Designing a minibinder against a moss PC4 domain protein

The target is a protein from the Bryopsida mosses that contains the C-terminal domain of transcriptional coactivator p15 (PC4). Its binding site combines a largely hydrophobic helical surface with neighboring strands and loops, where nonpolar side chains lie among polar and charged ones.

Target sequence: MPKRKGNATNHSDEDEEGTNHNQKTISGDGDSVVAVELSRNRKVVVKKFKGKVFVDIREFFNKEGNELPGKKGISLPLDQWKMFQSHFTGIQELIQSLN

Starting minibinder, 74 residues: SRKARNRRYIREFQRLFNYLVQDFIENGGGYGIVPKSLAEEEEVRQNAVESLAELLGMSVEMMEDMLEPDPEDQ

Binder helix 1 runs along the target's helical surface, from Gln80 to Ser97. The following loop reaches the target's strands, helix 2 lies across target Ile57 and Ile74, and helix 3 meets target Leu94 and Leu98. All structures and binding outcomes here are computational estimates, and none has been measured. Each step mutates the binder and compares it with the parent sequence, meaning the best design so far.

1. Incorporating L20R+E50R is predicted to reduce affinity. In the parent, binder Leu20 in helix 1 rests against target Leu76 and Gln80, while binder Glu50 in helix 2 only grazes target Arg42 and Lys72. The variant cannot be placed reliably on the target. A charge in a partly nonpolar site could be responsible, as could an arginine beside basic residues, and the two are not separated here. Neither mutation is kept.

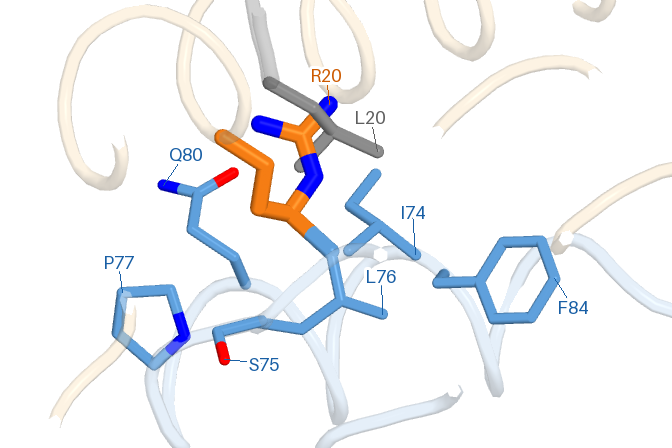
L20R near target Leu76, Gln80 and Phe84, with the old side chain in gray, the new one in orange and target residues in blue. Dashes in these pictures mark polar contacts in a single prediction; only those that persist from model to model count as bonds in the text.

2. The binder is changed by N6L+L16I+E50S+L55E, and the predicted result is impaired binding. Binder Asn6 originally hydrogen bonds to target Ser97, and binder Leu16 contacts target Met83, Phe84 and His87. Binder Leu55, in helix 2, nestles among target Leu38, Ile57, Trp81 and Phe84. Burying a carboxylate there is a plausible cost, but with four mutations and no dependable bound model, none can be singled out. The parent stays.

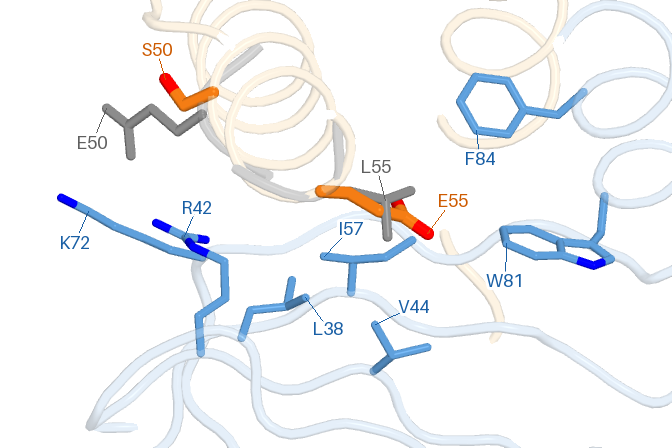
L55E and E50S, with the variant laid onto the parent's pose, near target Leu38, Arg42, Ile57, Lys72 and Trp81.

3. F13I is flagged by the prediction as probably binding more loosely than the parent sequence. Binder Phe13, in helix 1, lies against target Ile91, and the variant's position on the target is uncertain. Both side chains are hydrophobic, so the inference is that the ring's reach or flat shape matters. Phe13 is retained.

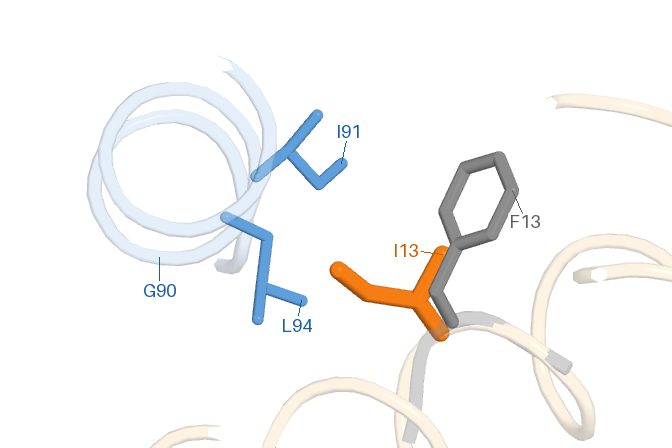
F13I beside target Gly90, Ile91 and Leu94.

4. Carrying I33Y, the binder is expected to bind about as well as the parent sequence. This loop position makes no lasting target contact as either isoleucine or tyrosine, which probably explains the indifference. The mutation is not carried forward.

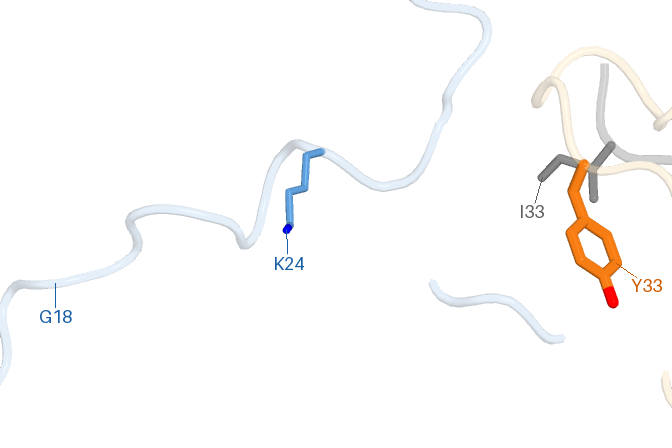
I33Y, shown with target Gly18 and Lys24.

5. If you make R5N, predicted binding stays about the same. Binder Arg5, early in helix 1, forms a salt bridge with target Glu93, whereas asparagine finds no steady partner. Salt bridges at an interface's edge often contribute little because water competes for both charges, and that may apply here. The parent is unchanged.

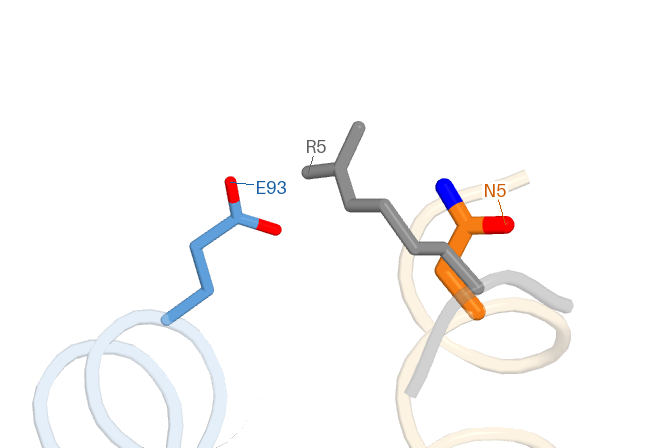
R5N near target Glu93.

6. Carrying N47R+E54A, the modelled complex appears less stable than the parent's. In helix 2, binder Asn47 leans on target Lys72, while binder Glu54 touches target Leu38, hydrogen bonds to Ser39 and forms a salt bridge with Arg42. No trustworthy arrangement emerges for the variant. Placing arginine beside a lysine could hurt, and so could removing the glutamate's interactions. The pair is dropped.

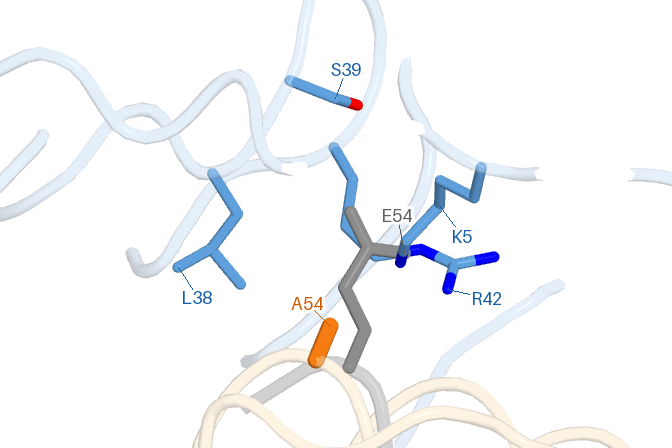
E54A near target Leu38, Ser39 and Arg42.

7. Incorporating S51D is expected to lower affinity. Binder Ser51, in helix 2, sits against target Ile57 and hydrogen bonds to its backbone and to target Arg42. The variant has no well-defined binding mode. Although aspartate might seem a good partner for arginine, a larger, charged group probably fits poorly so close to the target's strand. Serine stays.

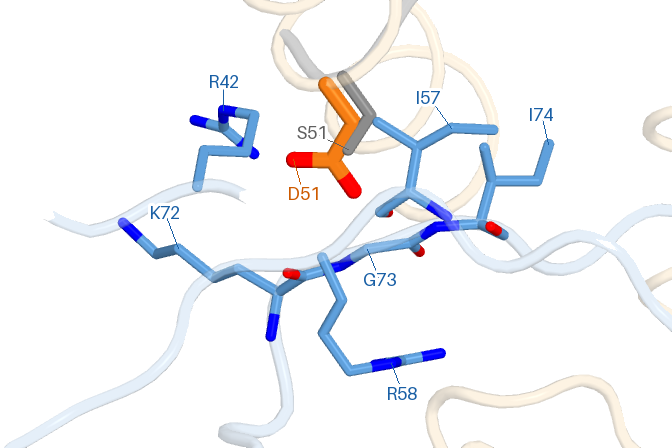
S51D, with the variant laid onto the parent's pose, among target Arg42, Ile57, Gly73 and Ile74.

8. The binder is changed by N47Q+L55M, and computed binding weakens. Both helix 2 mutations are conservative, yet the variant cannot be positioned with confidence. Glutamine lengthens the side chain next to target Lys72, and methionine replaces a branched leucine with a flexible chain against target Ile57 and Trp81. One or both sites may be sensitive to shape. Neither mutation is kept.

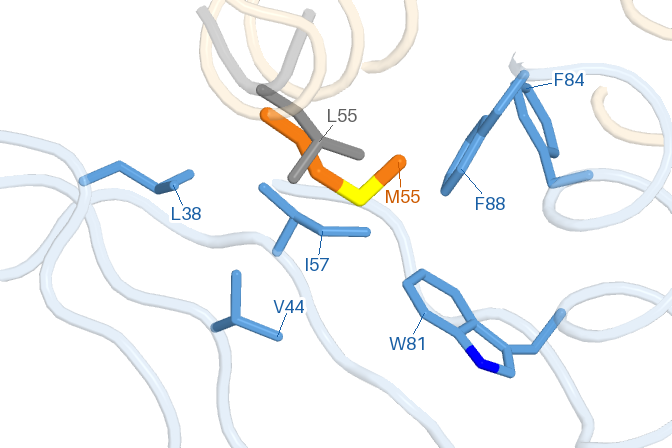
L55M among target Leu38, Ile57, Trp81 and Phe84.

9. L20F is flagged as binding much more tightly than the parent sequence in the prediction. Binder Phe20 keeps the leucine's contacts with target Leu76 and Gln80 and also reaches target Phe84. Nearby packing shifts, with binder Leu52 gaining contact with that ring and binder Leu16 losing it. The larger aromatic side chain probably fills a hydrophobic space more completely, which also fits the poor showing of the arginine variant in step 1. L20F enters the parent sequence.

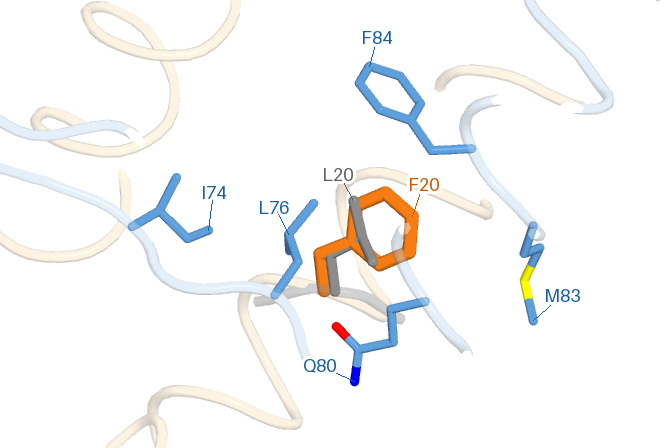
L20F among target Leu76, Gln80, Met83 and Phe84.

10. Carrying N6T+E54H, the design is predicted to be a weaker binder than the new parent. Binder Asn6 contacts target Leu94 and hydrogen bonds to Ser97, but threonine only brushes them. Binder His54 hydrogen bonds to target Arg42 and rests against it, without the glutamate's salt bridge or its contacts with target Leu38 and Ser39. Binder Ser51 gains contact with target Gly73, apparently too little to offset the losses. The pair is discarded.

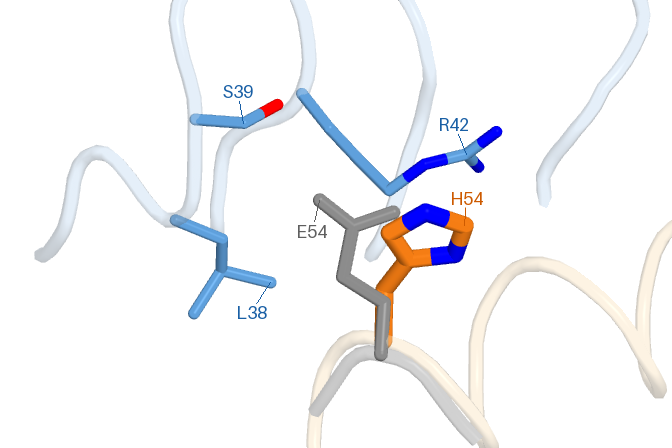
E54H beside target Leu38, Ser39 and Arg42.

11. If you make N6Q+M62Y, predicted binding falls sharply. Glutamine lengthens the amide side chain that bonds to target Ser97, and tyrosine adds bulk in helix 3, where binder Met62 only skims target Ile95 and Asn99. The variant yields no reliable complex, and these modest parental contacts do not explain so large a loss. The parent stands.

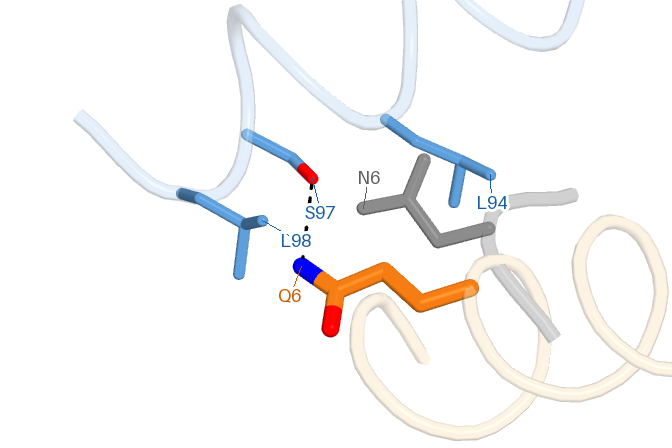
N6Q near target Leu94, Ser97 and Leu98.

12. Carrying I10K+D65E, the modelled complex appears more stable than the parent's. In helix 1, binder Lys10 contacts target Leu94 as isoleucine did, presumably through its hydrocarbon stem. In helix 3, binder Glu65 reaches target Leu98, where the shorter aspartate had no steady contact. Meanwhile, binder Asn6 loses its hold on target Leu94 and Ser97. The added reach may help, as may the greater helix propensity of both new residues, but credit cannot be divided. Both mutations are carried forward.

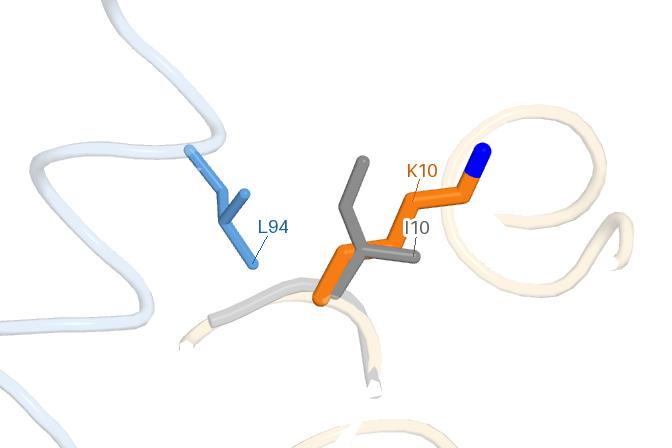
I10K beside target Leu94.

13. Incorporating E12V+Y31F+S51E+L55M is predicted to reduce affinity greatly. Binder Glu12 in helix 1 hardly meets target His87, but the other positions are more engaged. Y31F removes the hydroxyl from a loop residue that hydrogen bonds to target Arg58, S51E puts a long acid by the backbone of target Ile57, and L55M alters the side chain against target Trp81. Crowding at binder position 51 would agree with step 7, though no credible bound structure is available to check this. All four are dropped.

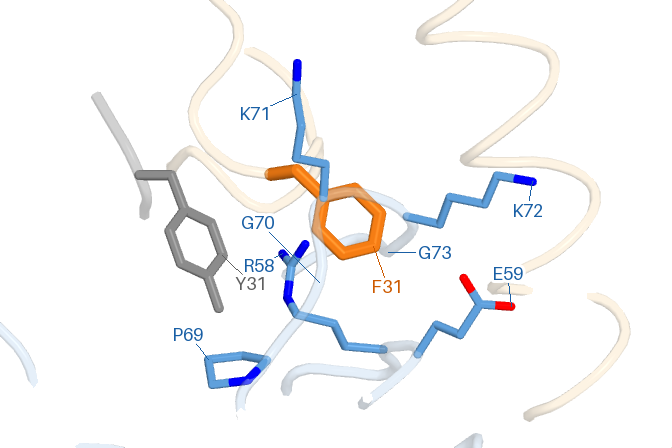
Y31F, with the variant laid onto the parent's pose, near target Arg58, Glu59 and Pro69.

14. The binder is changed by E50Y, and the expected consequence is weaker binding. Binder Glu50 lies at the fringe of target Arg42 and Lys72, whereas tyrosine settles against Lys72. Closer contact is therefore no guarantee of improvement. The negative charge may be useful near these basic residues even without a salt bridge, a reading compatible with the arginine and serine variants of steps 1 and 2. Glutamate stays.

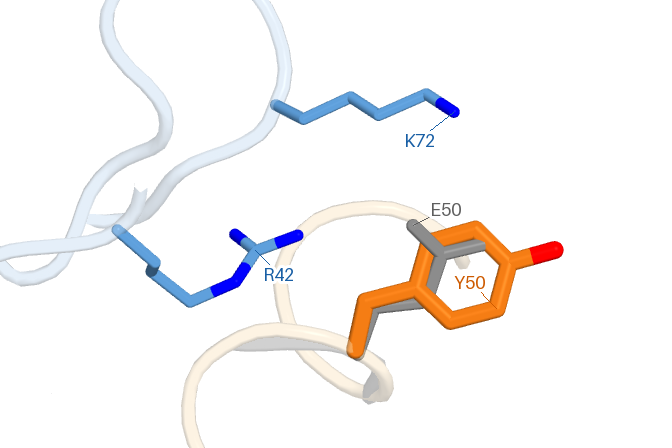
E50Y near target Arg42 and Lys72.

15. N47Y is flagged by the prediction as binding far more loosely than the parent sequence. Binder Asn47 rests on target Lys72, and with tyrosine the binder's placement becomes uncertain. The ring may be too large for the space beside this target loop. Arginine and glutamine are also larger than asparagine and also appear in poorer variants, although alongside other mutations. Asparagine is retained.

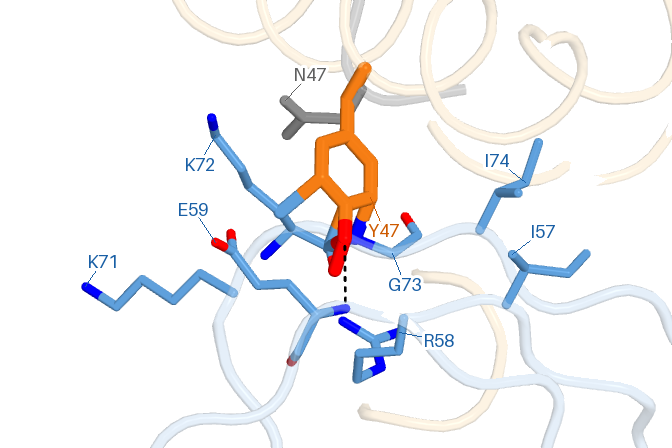
N47Y near target Glu59, Lys71, Lys72 and Gly73.

16. Carrying Y31Q+E50Y+L55A+L56Y, the design is expected to be a much weaker binder than the parent. The binder loses the ring that lies on target Arg58 and most of the side chain that meets target Leu38, Ile57 and Trp81. Binder Leu56, against target Phe84 and Ile91, becomes larger and more polar. Disrupted hydrophobic packing is plausible, but the bound arrangement is unresolved and E50Y is already unfavorable alone. None is kept.

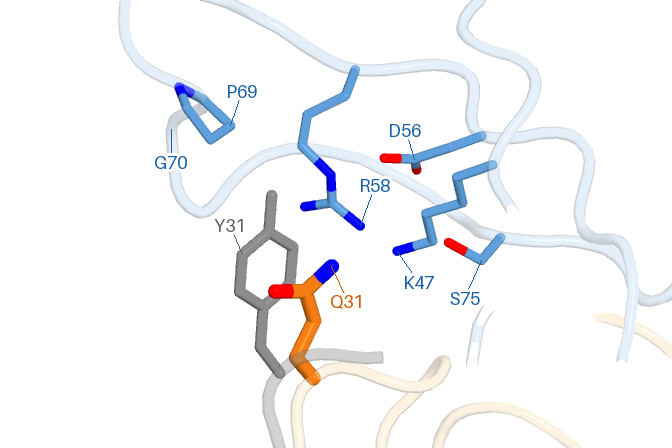
Y31Q, with the variant laid onto the parent's pose, near target Lys47, Asp56, Arg58 and Pro69.

17. If you make N6I+F24E+G30M+E54A, predicted binding goes up. Binder Ile6 sits against target Glu93, Leu94 and Ser97, which the parent's asparagine scarcely reaches. At the end of helix 1, binder Glu24 keeps the phenylalanine's contact with target Ile74 and adds hydrogen bonds to the side chain and backbone of target Ser75. In the loop, where glycine only grazed target Lys47, binder Met30 spreads over target Lys47, Phe54, Asp56 and Ser75, and its backbone bonds to that serine. Binder Ala54 still touches target Arg42 but gives up the salt bridge. Elsewhere, binder Asn47 bonds to the backbone of target Lys71, binder Leu55 contacts target Phe84, and binder Glu50 approaches the like-charged target Glu59. The gains seem to outweigh the costs, although no mutation is isolated. All four are kept.

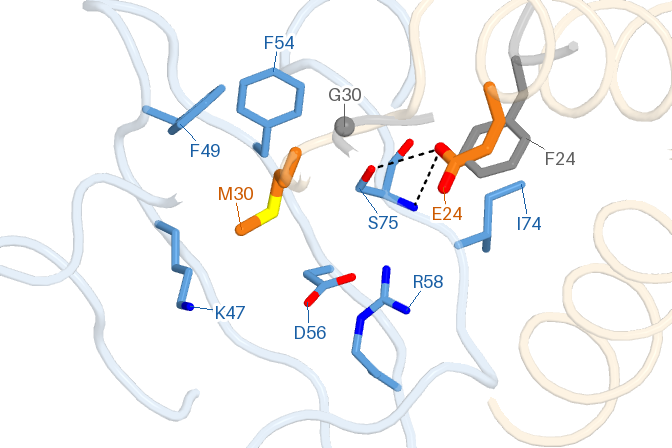
F24E and G30M near target Lys47, Phe54, Asp56, Ile74 and Ser75.

The best design overall comes from step 17. It carries N6I+I10K+L20F+F24E+G30M+E54A+D65E, has a confidently modelled interface, and is predicted to bind far better than the starting design.

Final sequence: SRKARIRRYKREFQRLFNYFVQDEIENGGMYGIVPKSLAEEEEVRQNAVESLAALLGMSVEMMEEMLEPDPEDQ

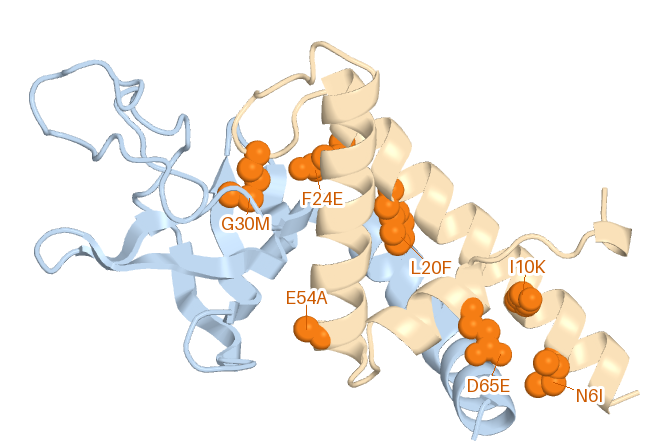
The whole final complex, with the target in pale blue, the binder in pale orange and the side chains that differ from the start as orange spheres.

For this target, the predictions favor a closely fitted hydrophobic center. The clearest evidence is for phenylalanine at binder position 20, against target Leu76 and Phe84, and at binder position 13, against target Ile91. Binder leucines 52, 55 and 56 complete the packing around target Phe84. Every variant replacing Leu55 fares worse, though always in company with other mutations.

Along the target's strands, the predictions favor small polar side chains at binder positions 47 and 51, where asparagine and serine can bond to the target's backbone, and glutamate over tyrosine at binder position 50. Binder Ile6, Glu24 and Met30 are supported only as part of a group, and binder Lys10 and Glu65 only as a pair. The salt bridge from binder Arg5 appears dispensable, and the best design does without the one from Glu54. The changes to avoid, as modelled, are charge or lost bulk in the hydrophobic center and larger side chains at binder positions 47 and 51.